# Fitting a nanobody to a helix and strand surface of FliL

The surface that this nanobody covered on the flagellar protein FliL had two adjoining parts. One was a helical face that mixed nonpolar and polar side chains, and the other was a strand whose backbone was open to hydrogen bonding. Every structure described here was predicted, and every effect on binding was computed from those models rather than measured.

The target sequence was: MRRFALWSTAVLTLWFSTLVQAAEAPDDLLQYIDLKPSFVLNVQSASGKMRYAKIDAAIKVKTRSAAALVEQHMPYVRNIMVMLLSATPGDKLRSVQGREEVRLEALKRIQDFFKKEENRPVADDLLFTAFVVQ

The starting nanobody was: QVQLQESGGGLVQAGGSLRLSCAASGNLSSYSDYGWYRQAPGKEREFVASIAEGVPDWYADSVKGRFTISRDNAKNTVYLQMNSLKPEDTAVYYCAVIQLIRGDQGMFLVYWGQGTQVTVSS

Here is the predicted structure of the unmutated complex.
């Protein structure tokens, strides 16, 4: 009856798995999120002739969380663009001032959507990265 | 080709209601989105409401809570229920069909109706 032979030598060989916490990327990350695919639509000119526009756009975001929200809500963001571009007269889309007005309105509508859904604007800017009217 | 016929416009007193209808016909795809737009005298055409599959209905801030867009796919008809009308709502109301042509190029086609007059008297 002797239960005391092994108390002092087995305690410190346990594997210390330090959890290597994966470094989270900083939330501050400037990105451009492409609104893919292009927007290709028929537009009317003042002469009544049908033209086509092909527009590429991107949203500027400043954080990883904002980028994820844009991707998550992409169908709504694209629908905002579709509805805005569909309402825009072709002559407005052909002018430098008209394109700038459309760009600012698109940004406002996208920000208003995100203010409602996420309590913040999310989008920092909207850019037209290609804009062709033929 | 797609043809659109708006109806249901007219003269109404402030605080009243109207229901606009837009019947679409022709070569409609099964993936058609609808929008209501309006144009007051001397102003640009402005967005009012939209209905599209897979996204929430969207409204201009000026009409939220007063206007409701809906659709009957069996009839290819979209509606705009307009309540609590104000003189500022006086405009020609246009229906649009947006046909999304899915593919690698992101194409859509826009068709417009002729418009229906809505006049809201004070």
């Amino acid at each position: 009856m002797r239960r005391f032979a092994l108390w002092s030598t087995a305690v410190l060989t346990l594997w210390f798995s330090t959890l290597v916490q994966a470094a989270e990327a900083p939330d501050d990350l400037l990105q451009y999120i492409d609104l893919k695919p292009s927007f290709v639509l028929n537009v009317q000119s003042a002469s009544g002739k049908m033209r086509y526009a092909k527009i590429d756009a991107a949203i500027k975001v400043k954080t990883r969380s904002a980028a994820a929200l844009v991707e998550q809500h992409m169908p709504y963001v694209r629908n905002i663009m579709v509805m805005l571009l569909s309402a825009t007269p072709g002559d407005k889309l052909r002018s430098v001032q008209g394109r700038e007005e459309v760009r600012l309105e698109a940004l406002k509508r996208i920000q208003d959507f995100f203010k409602k859904e996420e309590n913040r604007p999310v989008a920092d800017d909207l850019l037209f990265t290609a804009f062709v009217v033929q | 080709q797609v043809q659109l016929q708006e109806s249901g416009g007219g003269l109404v007193q402030a605080g009243g209601s109207l229901r606009l209808s837009c019947a679409a016909s022709g070569n409609l795809s099964s993936y058609s989105d609808y929008g209501w737009y309006r144009q007051a005298p001397g102003k640009e055409r402005e967005f009012v409401a939209s209905i599209a599959e897979g996204v929430p209905d969207w409204y201009a801030d000026s009409v939220k809570g007063r206007f409701t867009i809906s659709r009957d796919n069996a009839k290819n008809t979209v509606y705009l229920q307009m309540n609590s009308l104000k003189p500022e709502d006086t405009a020609v109301y246009y229906c649009a069909v947006i046909q999304l042509i899915r593919g690698d190029q992101g194409m859509f086609l826009v068709y417009w109706g002729q418009g229906t007059q809505v006049t809201v008297s004070s």

Residues were numbered sequentially along each chain, without an antibody numbering scheme. In the starting model, the binder's CDR2 lay against the helical face, its CDR3 ran along the strand, and its Y37, F47, S50 and I98 gathered around target M83. Each mutant was built from the best design so far, called the current lead, and compared with it. All mutations were in the binder.

## 1. P56S

Of the starting design and the P56S mutant, the better predicted binder was the starting design. P56, in CDR2, had rested against target Y76, whereas the serine mutant could not be placed reliably on FliL. Proline offers a nonpolar ring to an aromatic neighbor and also restrains the backbone, so losing either property may have mattered.

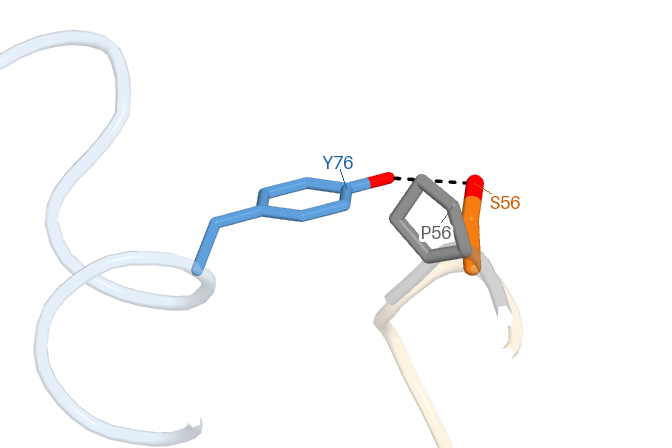
P56S is shown beside target Y76, with the old side chain in gray, the new one in orange and the target residue in blue. In every panel, a dashed line is a polar contact in that particular model; the text follows the consensus of the predictions, so the two can differ.

## 2. P56T/M107L/V110A

P56T/M107L/V110A pushed predicted binding downward. Besides removing the proline, it altered CDR3, where M107 had touched target V40, and V110 had leaned on target S86 while its backbone hydrogen-bonded to target N42. Alanine could retain such a bond but would cover less surface. No dependable complex emerged, and the loss could not be assigned to one mutation.

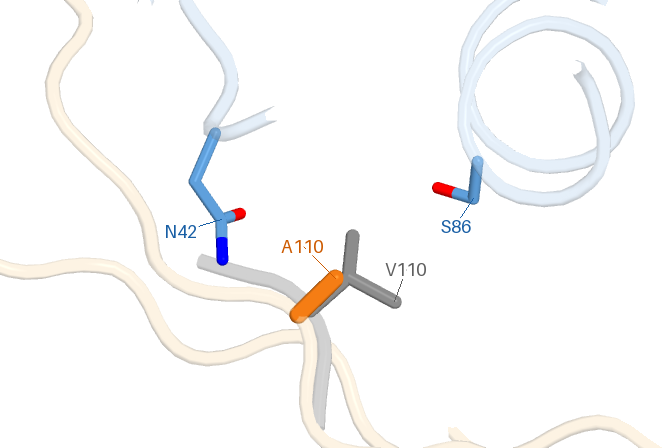
V110A is shown near target N42 and S86, with the mutant laid onto the current lead's pose.

## 3. R102S/M107L

In silico, the affinity of R102S/M107L was on par with that of the current lead, which was kept. Neither arginine nor serine at CDR3 position 102 made a lasting contact, and L107 met target V40 as methionine had, consistent with an exchange of similarly sized nonpolar groups. Binder F47 lost contact with target M83, and binder F108 lost its packing against target F39 and V40, without evident net cost.

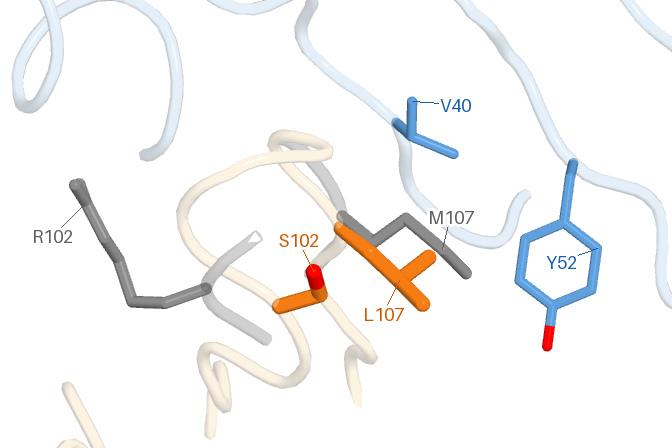
M107L and R102S are shown with target V40 and Y52.

## 4. S50T/G106L

Relative to the current lead, S50T/G106L was predicted to bind worse. S50, in CDR2, had touched target M83, and G106, in CDR3, had formed a backbone hydrogen bond with target V40. Glycine allows backbone angles that are difficult for leucine, so this pairing may have been strained. However, the mutant's placement was uncertain, and the threonine could also have contributed.

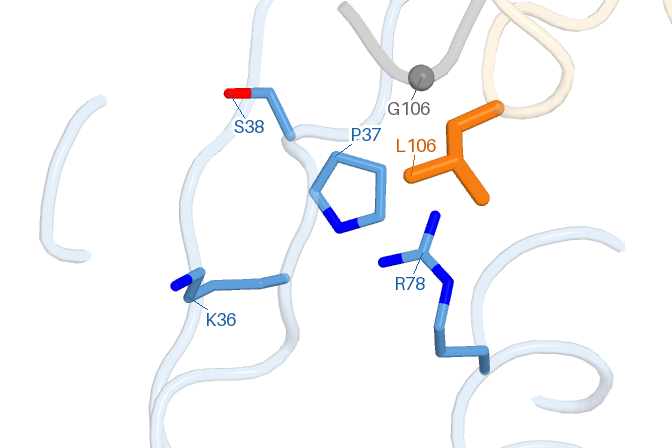
G106L is shown near target K36, P37, S38 and R78, with the mutant superimposed on the current lead's pose.

## 5. S50M/L109V

In the S50M/L109V mutant, the modeled interaction with FliL was weakened. A long side chain replaced the small serine beside target M83, while a shorter one replaced the CDR3 leucine that had lain against target N42. Crowding at the first site and lost reach at the second were both plausible, but there was no trustworthy structure to distinguish them.

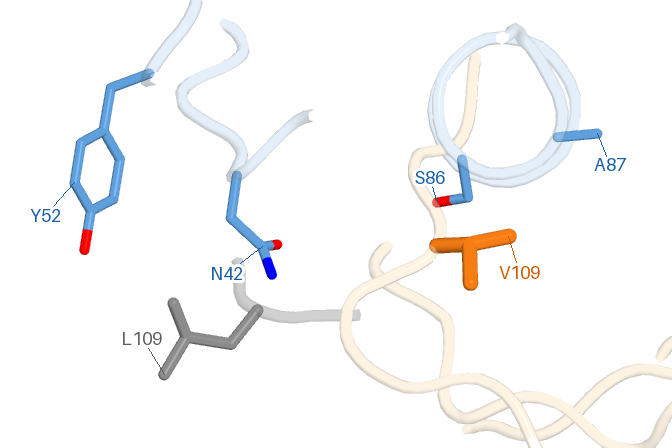
L109V is overlaid on the current lead's pose, near target N42, Y52, S86 and A87.

## 6. I98V

When I98V was modeled, it appeared to impair binding. I98, in CDR3, had been part of the cluster around target M83, and with valine the binder found no well-defined position. Valine keeps the branching of isoleucine but is one carbon smaller, which suggested that this contact depended on a close fit.

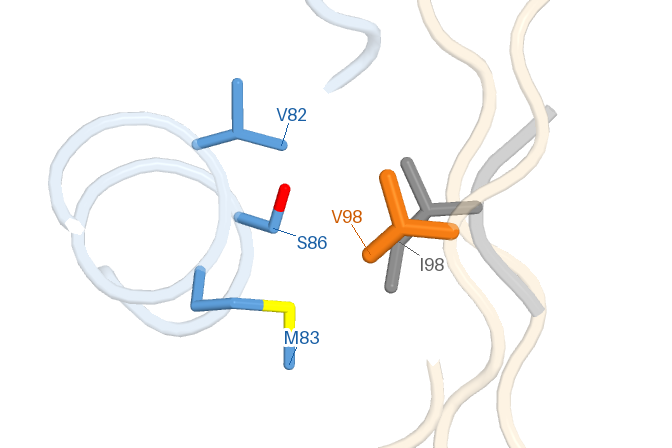
I98V is shown with target V82, M83 and S86.

## 7. G106V/M107I

Between G106V/M107I and the current lead, the prediction favored the lead. Both original residues had engaged target V40, G106 through its backbone and M107 through packing. Valine and isoleucine branch close to the main chain and might have distorted this stretch of CDR3, although the modeled complex was too uncertain to show it.

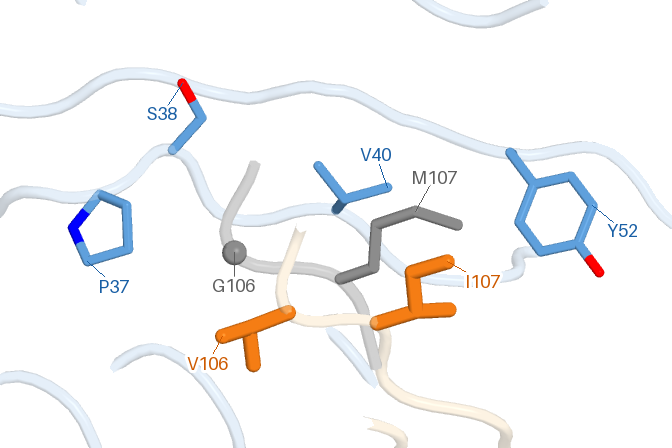
G106V and M107I are shown with target P37, S38, V40 and Y52.

## 8. V55F/I98V/L109I

V55F/I98V/L109I drove computed binding down. V55, in CDR2, had nestled among target P75, Y76 and N79, where a phenyl ring would need more room, and binder L109 had touched target N42. The mutant gave no reliable contacts for comparison. Because I98V had been unfavorable alone, the result said little about its companions.

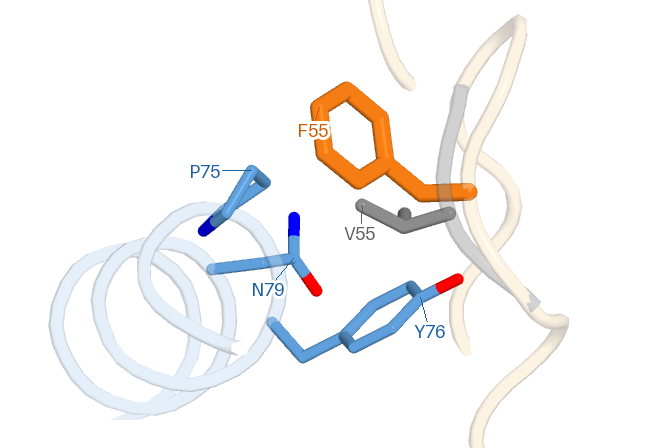
V55F is shown near target P75, Y76 and N79, with the mutant placed in the current lead's pose.

## 9. P56K

The computed affinity of P56K declined relative to the current lead. A flexible, charged lysine replaced the ring that had met target Y76, and the binder's orientation became uncertain. Since serine had also fared worse, the loss of proline was a simpler explanation than the new charge.

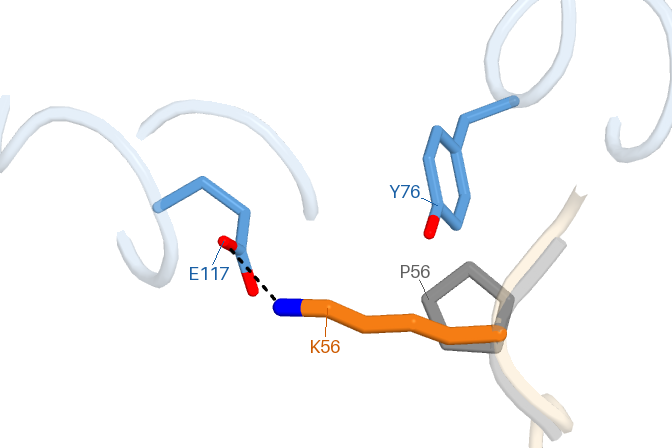
P56K is shown with target Y76 and E117.

## 10. P56A/I98F/D104E

Compared with the current lead, P56A/I98F/D104E was expected to bind less well. It removed the proline beside target Y76, put a bulky ring where isoleucine had met target M83, and lengthened an acidic CDR3 residue that had only grazed target P37. The first two seemed likelier causes, but the mutations were not separated and no convincing arrangement was found.

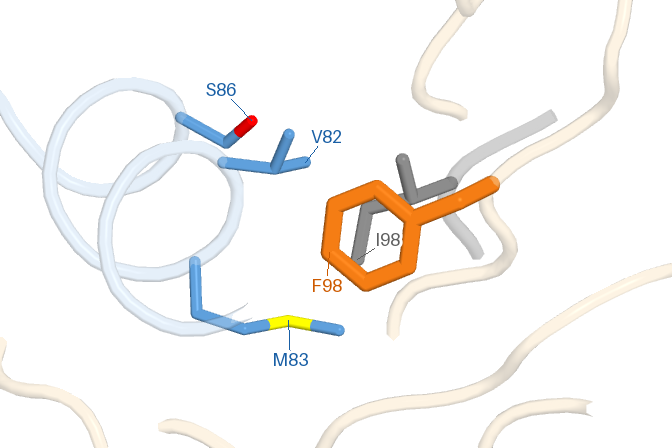
I98F is shown with target V82, M83 and S86.

## 11. S50T/P56K

In S50T/P56K, the predicted interaction was weakened, so the starting design remained the lead. The original contacts, binder S50 with target M83 and binder P56 with target Y76, could not be followed into the poorly defined mutant complex. P56K alone had lowered predicted binding, leaving the effect of threonine's extra methyl group unresolved.

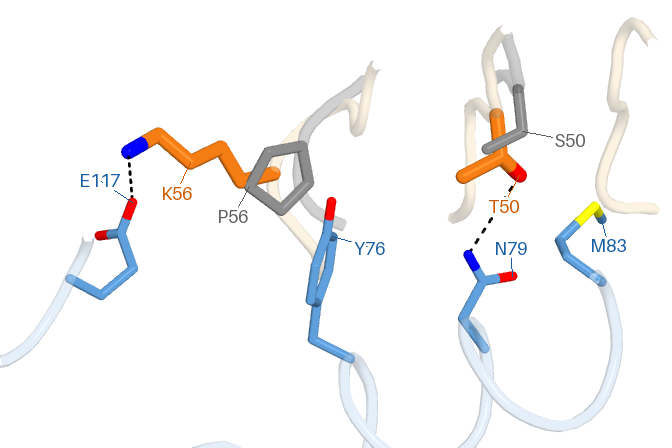
S50T and P56K are shown with target Y76, N79, M83 and E117.

## 12. F108Y

Once modeled, F108Y appeared to enhance binding greatly, and it became the current lead. F108, in CDR3, had packed against target F39, V40, L41 and V82. Tyrosine preserved the backbone hydrogen bond to V40 but, of that packing, kept only V82. Its added hydroxyl had no identified partner, so the local contacts did not explain the gain.

Elsewhere, the backbone of binder G54 gained a hydrogen bond to target Y76, and binder D61 exchanged its proximity to the like-charged target D112 for a salt bridge with target K108. Binder F47 and V55 lost contact with target M83 and P75, respectively. These changes suggested that the nanobody had settled differently on the surface.

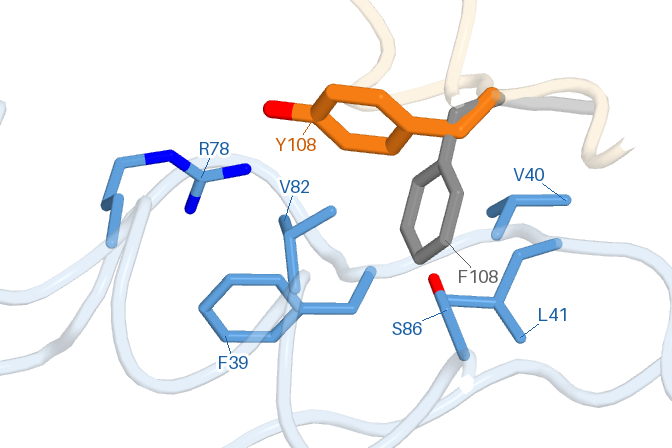
F108Y is shown with target F39, V40, L41, R78, V82 and S86.

## 13. W58L/Q105I/L109W

Of the current lead and its W58L/Q105I/L109W mutant, the better predicted binder was the mutant, and all three mutations were carried forward with F108Y. In CDR2, W58 had lain against target R109 and F113, whereas leucine met target Y76. In CDR3, I105 only brushed target P37, S38 and V40, as glutamine had. Binder L109 had scarcely reached target N42 in the lead, but tryptophan packed against both N42 and target Y52.

The broad indole ring plausibly covered the strand better, though no mutation was tested alone. Binder F47 and V55 also regained their lost contacts, while the G54 hydrogen bond disappeared and binder D61 again approached target D112.

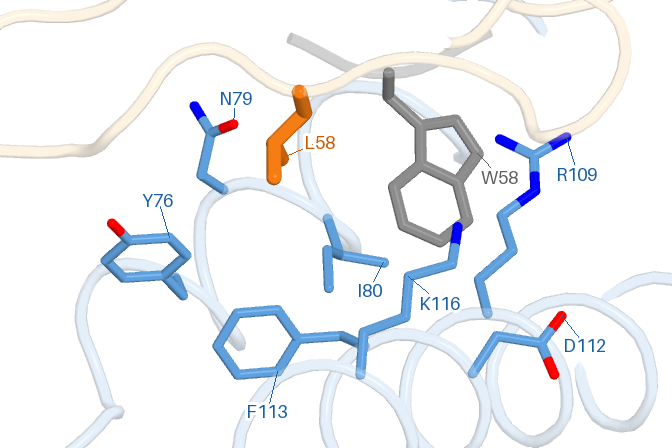
W58L is shown with target Y76, N79, I80, R109, D112, F113 and K116.

## 14. A52S/M107L

A52S/M107L pushed predicted binding upward, and this mutant became the current lead. A52, in CDR2, had made only glancing contact with target N79, whereas serine hydrogen-bonded to it, as suits a small hydroxyl group beside an amide. Binder L107 kept the contact with target V40, and binder W109 and W112 gained packing against target M50 and Q44, respectively. The neutral result of mutant 3 hinted that serine mattered more, but M107L had been tested there in a different background.

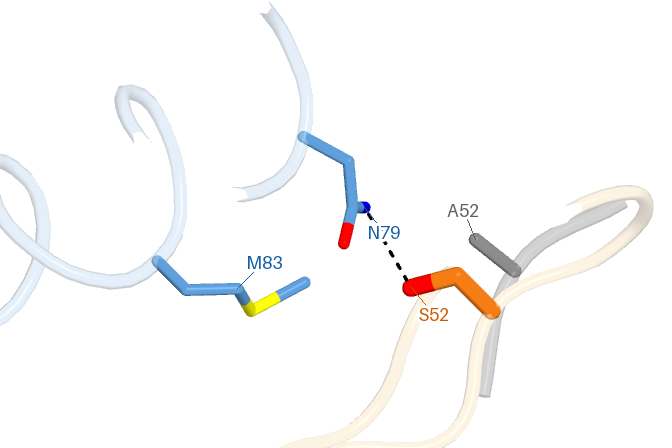
A52S is shown with target N79 and M83.

## 15. G103Y

In silico, G103Y had about the same affinity as the current lead and was not retained. Glycine and tyrosine at this CDR3 position both merely skimmed target P37. The large ring probably added little because it found no surface to cover.

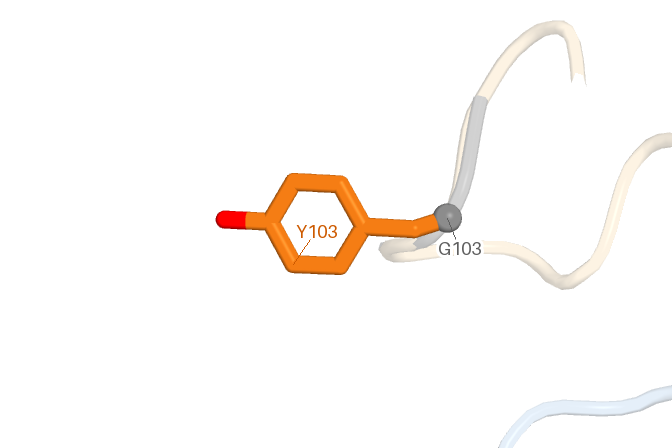
G103Y is shown with no target residue close enough to be drawn.

## What FliL asked of a binder

The best design was mutant 14, which carried A52S/W58L/Q105I/M107L/F108Y/L109W. Its interface was modeled with confidence, and it was predicted to bind far better than the starting nanobody.

Its sequence was: QVQLQESGGGLVQAGGSLRLSCAASGNLSSYSDYGWYRQAPGKEREFVASISEGVPDLYADSVKGRFTISRDNAKNTVYLQMNSLKPEDTAVYYCAVIQLIRGDIGLYWVYWGQGTQVTVSS

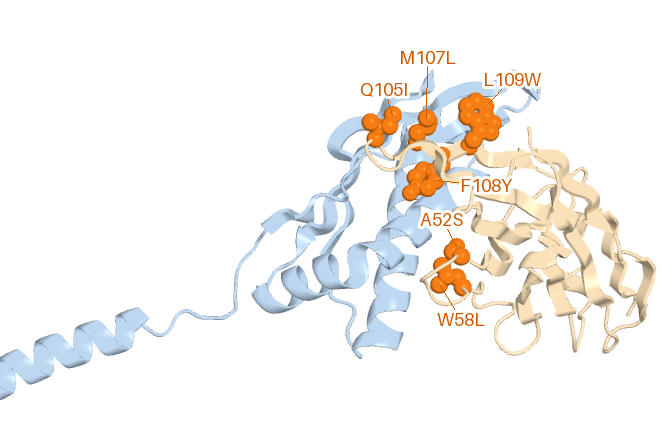
The final complex is shown with FliL in pale blue, the binder in pale orange and the side chains that differ from the start as orange spheres.

Along the strand, the predictions favored backbone hydrogen bonds from binder G106 and Y108 to target V40, and from binder V110 to target N42. Tyrosine at binder position 108 was the only mutation to improve predicted binding alone. Beside it, position 107 accepted methionine or leucine, and tryptophan at 109, introduced with other mutations, covered target N42, M50 and Y52.

On the helical face, the favored design surrounded target M83 with binder D33, Y37, F47, S50 and I98. It also placed binder P56 against target Y76, the small polar S52 beside target N79, and the nonpolar L58 against target I80. Framework E44 and D61 formed salt bridges with target K92 and K108, respectively.

The predictions argued against replacing binder P56 or shortening I98. Larger residues at binder positions 50, 55 and 106 also warranted caution, although they appeared only in combinations. Mutations at the loosely engaged positions 102 and 103 brought no evident gain in predicted binding.